The target is a DUF6894 domain-containing protein from Aurantimonas, or possibly one domain of it.

Target sequence (residues named without a prefix): MARFFFNLHDGVDLPDNVGSEHSDMAGVRGEAVAFLTERVRGNLLDKKDHAAWLLSVTDESKNTVLTLTFSAALQVTSEGLGA

Starting antibody Fv (heavy chain H: and light chain L:, each numbered sequentially): VH: DVQLQESGPGLVKPSQSLSLTCTVTGYSILSFRVLNWIRQFPGNKLEWMGYIYSSGNTYYNPSLKSRISITRDTSKNQFFLQLNSVTTEDTATYYCAIDDYGKSYWGQGTLVTVSA VL: DIVLTQSPTIMSVSPGEKVTLTCSASSSVSSSGLYWYQQKPGSSPKVWIYSASNLASGVPARFSGSGSGTSYSLTISSMEAEDAASYFCLQNYHRPLTFGGGTKLELK

All structures and binding changes here are computed predictions, not experimental observations.

## Mutant 1

Q: L:Gly33, in CDR-L1, has no lasting contact with the target. Does L:G33S make the binder less effective?

A: No, it is predicted to be about equally effective. The serine only grazes Asn17, probably too lightly to matter. We keep the glycine.

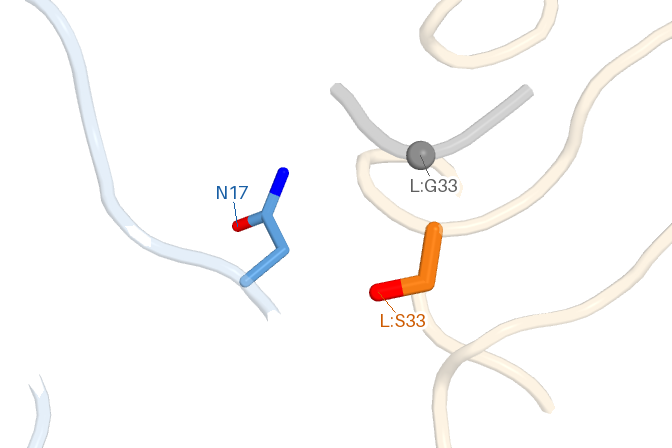
L:G33S near Asn17, with the old side chain gray, the new one orange and target residues blue. Only one of the repeated predictions is pictured each time, with dashes for its possible hydrogen bonds; the discussion ignores those that don't recur across predictions.

## Mutant 2

Q: H:Tyr101, in CDR-H3, hydrogen-bonds to the Phe6 backbone and nestles among Leu8, Leu14, Pro15, Asp16, Phe35 and Arg39. If we make H:Y101M, do we lose affinity?

A: Yes, predicted affinity falls, and the mutant cannot be placed reliably on the target. Methionine is hydrophobic, but this site likely wants the ring's breadth, its hydroxyl, or both. Tyrosine stays.

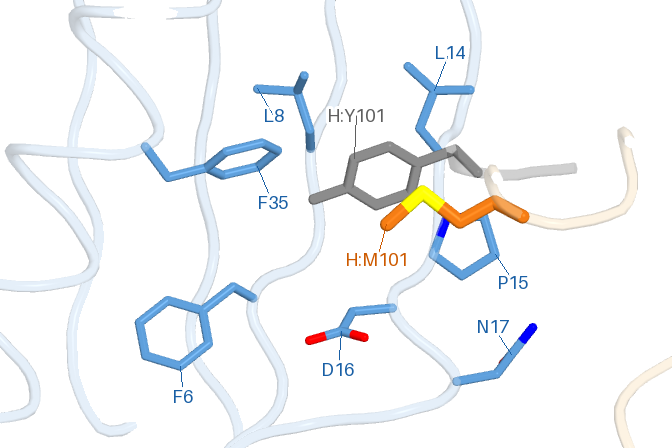
H:Y101M with Phe6, Leu8, Leu14, Pro15, Asp16 and Phe35.

## Mutant 3

Q: L:Arg95, in CDR-L3, lies near Arg3, another positive charge. Does binding survive L:R95T intact?

A: Yes, predicted binding is about the same. Threonine hydrogen-bonds to Arg3, and L:Ser32 to Asn17. These contacts do not explain why removing a repulsion brings no gain. Arginine remains.

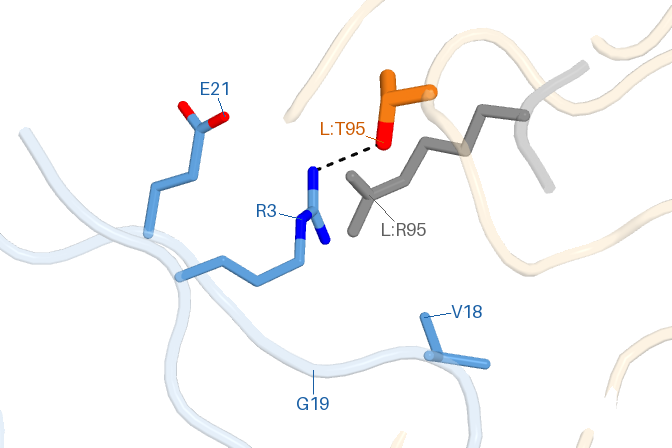
L:R95T with Arg3, Val18, Gly19 and Glu21.

## Mutant 4

Q: H:Ser55, in CDR-H2, rests against Glu31. Does H:S55R render the binder less effective?

A: No, the prediction hardly moves. The arginine forms no salt bridge and merely brushes Ala34. H:Tyr53 trades its contacts with Val18 and Gly19 for hydrogen bonds to Ser20 and Glu31, perhaps an even exchange. We keep serine.

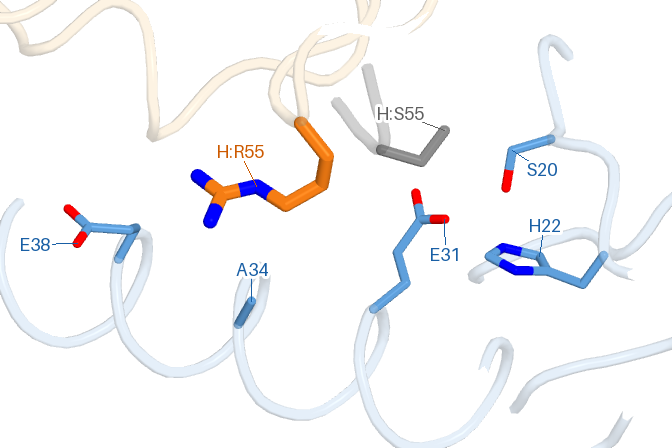
H:S55R with Ser20, His22, Glu31, Ala34 and Glu38.

## Mutant 5

Q: In CDR-H1, H:Leu30 touches Glu38 and H:Val34 touches Val18. In CDR-H2, H:Tyr53 lies along Val18, Gly19 and Ser20, hydrogen-bonding to the Gly19 backbone. Does H:L30A+H:V34H+H:Y53T cost affinity?

A: No, we gain predicted affinity, and this becomes the parent sequence. Alanine still meets Glu38, while histidine keeps Val18 and takes over the Gly19 bond. H:Thr53 and H:Ser55 hydrogen-bond to Glu31, and H:Ser54 reaches Phe35, although H:Tyr51 leaves Val18 and H:Tyr101 leaves Arg39. Small hydroxyl side chains may suit the Glu31 carboxylate, but no single replacement can take the credit.

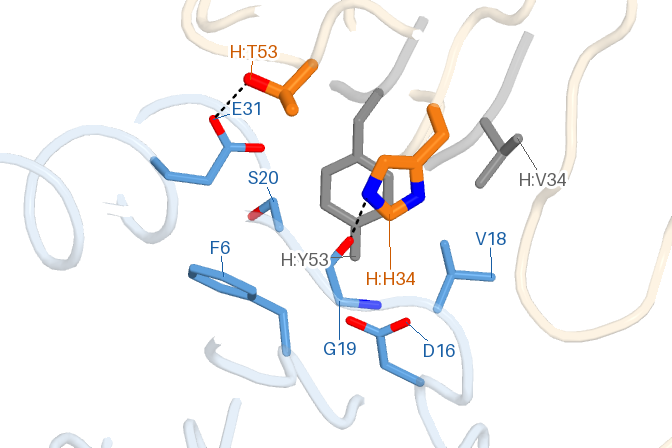
H:Y53T and H:V34H with Val18, Gly19, Ser20 and Glu31.

## Mutant 6

Q: H:Tyr27, in CDR-H1, skims Arg39, Gly42 and Asn43. Does binding survive H:Y27G intact?

A: Yes, essentially, in the prediction. Glycine holds no contact, and small shifts elsewhere include H:Tyr59 leaving Glu21 and L:Tyr93 meeting Arg3. The ring seems to contribute little here. The parent sequence stands.

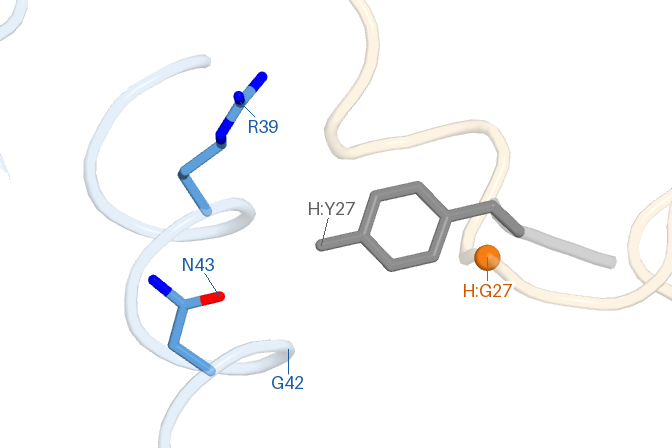
H:Y27G with Arg39, Gly42 and Asn43.

## Mutant 7

Q: H:Tyr59, in CDR-H2, leans on Glu21. Does H:Y59F leave the binder less effective?

A: No, it is modelled as about equally effective. Phenylalanine makes the same contact, suggesting that the hydroxyl adds little. The replacement is not carried forward.

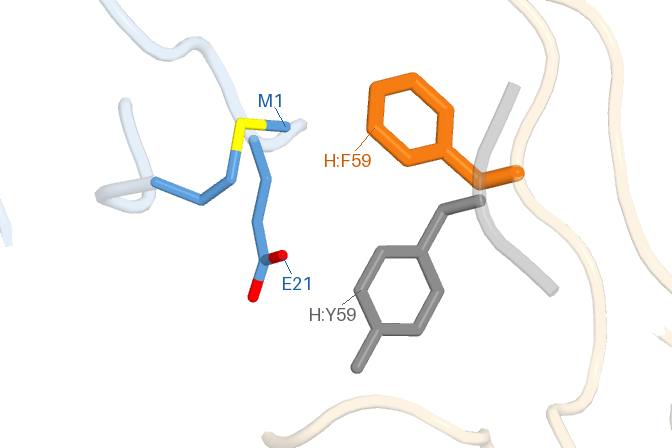
H:Y59F with Met1 and Glu21.

## Mutant 8

Q: H:Asp100, in CDR-H3, forms a salt bridge with Arg39. If we make H:D100S, do we lose affinity?

A: Yes, predicted affinity falls sharply, and no dependable binding position emerges. A short, neutral serine cannot balance the arginine's charge, so this pair probably anchors the loop. Aspartate stays.

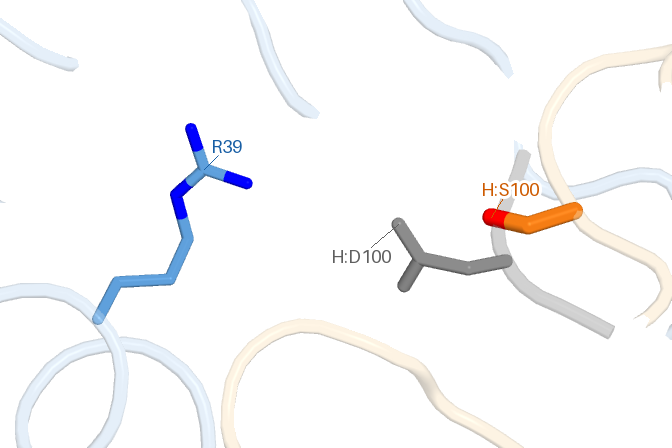
H:D100S with Arg39.

## Mutant 9

Q: H:Ser31, in CDR-H1, hydrogen-bonds to the Glu38 backbone and, through its own backbone, to Arg39. Does binding survive H:S31Q intact?

A: Yes, and it is predicted to improve. Glutamine gives up the Glu38 bond but keeps the Arg39 bond and lies against both residues, its length probably covering more of this helix. Elsewhere H:Ser54 meets Ala34 and L:Arg95 forms a salt bridge with Glu21, while H:Tyr59 slips away from it. This is the new parent sequence.

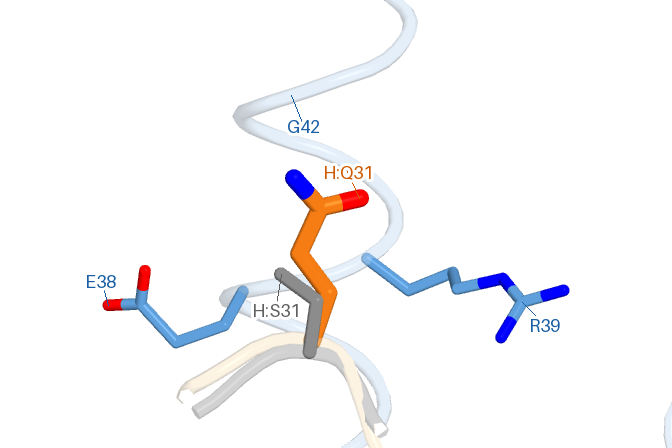
H:S31Q with Glu38, Arg39 and Gly42.

## Mutant 10

Q: H:Gln31 rests on Glu38 and Arg39, H:Phe32 grazes Phe35, and H:Ser54 touches Ala34 and Phe35 while its backbone bonds to Glu31. Does H:Q31E+H:F32Y+H:S54D make the binder less effective?

A: Yes, far less in the prediction, with no trustworthy arrangement of the complex. New negative charges near Glu31 and Glu38 may be repelled, though we cannot separate the replacements. We keep none.

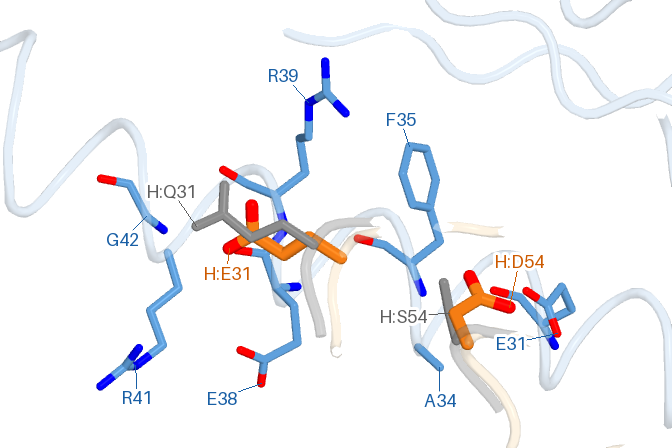
H:Q31E and H:S54D, laid onto the parent sequence's pose, with Glu31, Ala34, Phe35, Glu38 and Arg39.

## Mutant 11

Q: H:Tyr59 now makes only glancing contact with Glu21. If we make H:Y59N, do we lose affinity?

A: No, predicted affinity rises. Asparagine hydrogen-bonds to Glu21. A short amide likely meets this carboxylate better than either aromatic ring does. This mutant becomes the parent sequence.

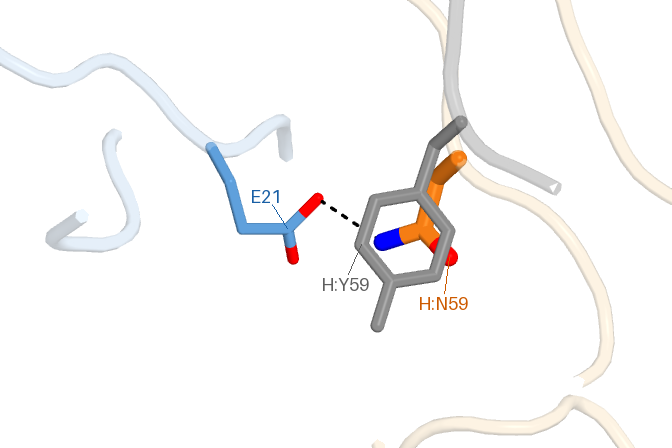
H:Y59N with Glu21.

## Mutant 12

Q: H:Ser28 brushes Glu38, and L:Ser32 brushes Asn17. L:Arg95, still against Arg3, now bonds to the Val18 and Gly19 backbones and pairs with Glu21. Does binding survive H:S28F+L:S32Y+L:R95S intact?

A: No, predicted binding weakens. The phenylalanine finds no steady partner, the tyrosine rests on Asn17, and L:Ser95 holds only a hydrogen bond to Glu21. H:Tyr51 and H:Ser54 also lose bonds to Glu21 and Glu31, respectively. Losing the arginine's network is a plausible but unproven cause; threonine was tolerated before that network formed. The parent sequence stands.

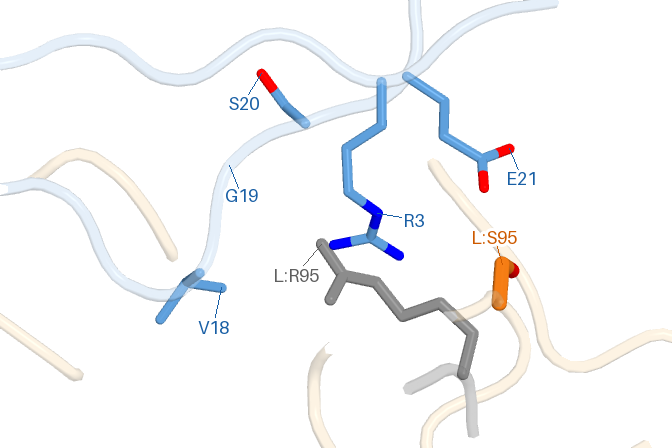
L:R95S with Arg3, Val18, Gly19, Ser20 and Glu21.

## Mutant 13

Q: H:Gln31 lies against Glu38 and Arg39, its backbone bonded to the latter. Does H:Q31T render the binder less effective?

A: Yes, it is predicted to be less effective. Threonine touches both residues but lacks the backbone bond that serine and glutamine make. Its branching next to the main chain may shift the loop. Glutamine stays.

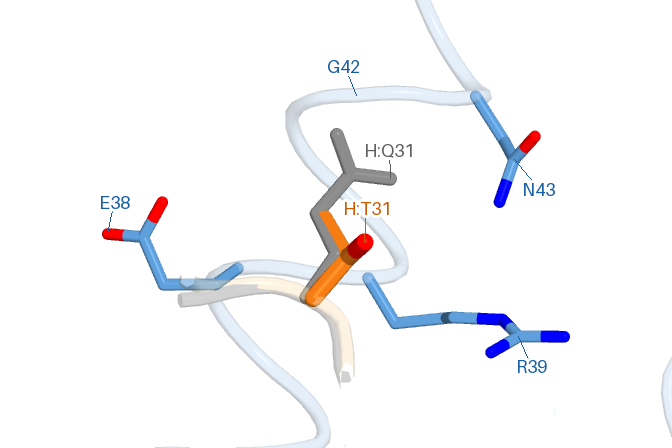
H:Q31T with Glu38, Arg39, Gly42 and Asn43.

## Mutant 14

Q: H:Ser54 bonds to Glu31 beside Ala34 and Phe35, H:Tyr101 bonds to the Phe6 backbone, and L:Ser32 skims Asn17. If we make H:S54F+H:Y101F+L:S32Y, do we lose affinity?

A: Yes, predicted affinity drops steeply. H:Phe54 touches Ala34 and Glu38 but loses the Glu31 bonds, and H:Ser55 loosens from Glu31 too. H:Phe101 keeps the ring contacts without the Phe6 bond. L:Tyr32 gains packing and a backbone bond with Asn17, which apparently cannot offset these losses. Nothing is carried forward.

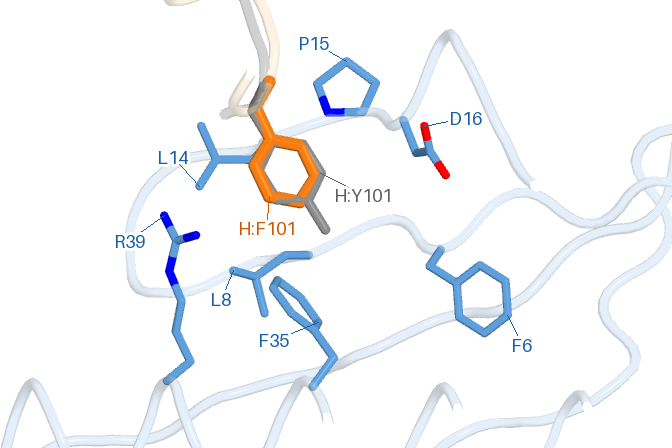
H:Y101F with Phe6, Leu8, Leu14, Pro15, Asp16 and Phe35.

## Mutant 15

Q: H:Thr53 hydrogen-bonds to Glu31, H:Tyr101 bonds to Phe6, and L:Ser32 grazes Asn17. Does binding survive H:T53Y+H:Y101F+L:S32Y intact?

A: No, predicted binding weakens. H:Tyr53 leaves Glu31 for Ser20, Glu21 and His22. H:Phe101 again lacks the Phe6 bond, and L:Tyr32 rests on Asn17. The loss is milder than in the previous mutant, which shares those last two replacements, so bulk seems costlier at heavy position 54 than at 53. We keep the parent sequence.

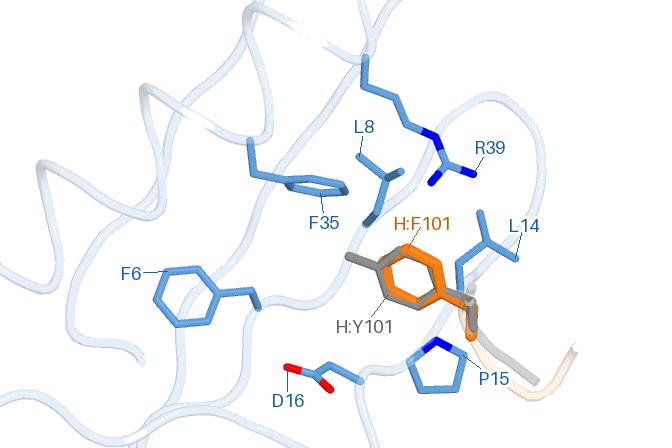
H:Y101F in this mutant, with Phe6, Leu8, Leu14, Pro15, Asp16 and Phe35.

## Mutant 16

Q: H:Ala30 touches Glu38, H:Asp99 brushes Val18, and H:Asp100 pairs with Arg39. Does H:A30Q+H:D99E+H:D100E make the binder less effective?

A: Yes, it is predicted to be far less effective. All these contacts persist, including the salt bridge, though H:Ser54 leaves Ala34. The contacts do not explain so large a loss; longer side chains may strain the loops. We keep none of them.

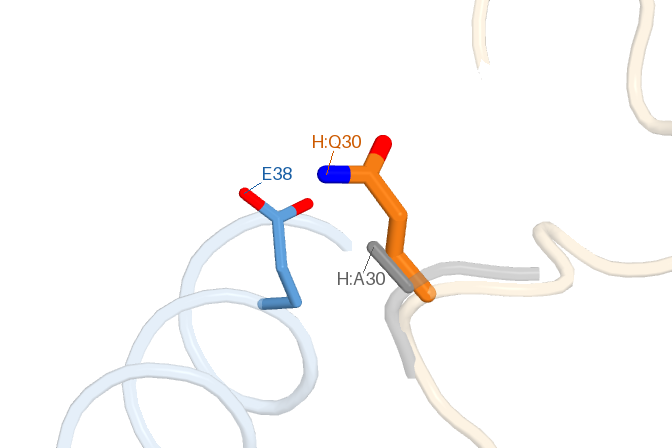
H:A30Q with Glu38.

## What the target wants

The best design carries H:L30A+H:S31Q+H:V34H+H:Y53T+H:Y59N. It is predicted to bind far better than the start, with moderate confidence in the modelled interface.

Final sequence: VH: DVQLQESGPGLVKPSQSLSLTCTVTGYSIAQFRHLNWIRQFPGNKLEWMGYITSSGNTNYNPSLKSRISITRDTSKNQFFLQLNSVTTEDTATYYCAIDDYGKSYWGQGTLVTVSA VL: DIVLTQSPTIMSVSPGEKVTLTCSASSSVSSSGLYWYQQKPGSSPKVWIYSASNLASGVPARFSGSGSGTSYSLTISSMEAEDAASYFCLQNYHRPLTFGGGTKLELK

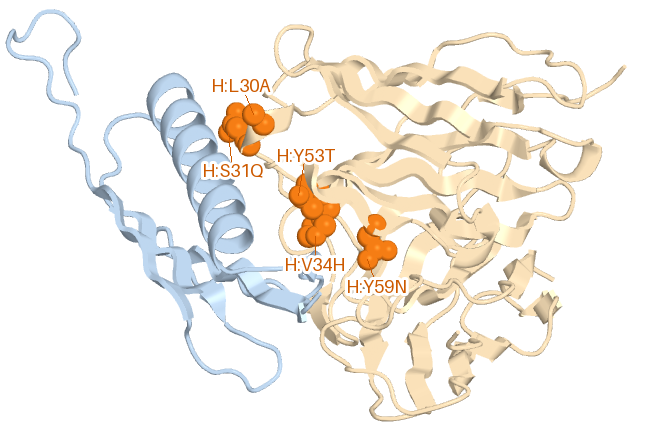
The final complex, with the target pale blue, the binder pale orange and side chains that differ from the start as orange spheres.

The predictions favor keeping two CDR-H3 anchors: H:Asp100 opposite Arg39, and H:Tyr101, with its ring in the largely hydrophobic site and its hydroxyl toward the Phe6 backbone. H:Arg33, never replaced, adds salt bridges to Asp16 and Glu31.

Around the target's glutamates they favor neutral, polar side chains: H:Gln31 along Glu38 and Arg39, H:Asn59 at Glu21, and the small hydroxyl residues H:Thr53, H:Ser54 and H:Ser55 at Glu31. H:His34 and L:Arg95 hold the backbone around Gly19, though their individual worth in this design is untested. Heavy position 27 and light position 33 appear tolerant.

The predictions argue against removing either anchor or placing threonine at heavy position 31. Less certainly, because these replacements come in groups, they disfavor new acids facing Glu31 and Glu38, bulk at heavy position 54, and lengthening the CDR-H3 aspartates.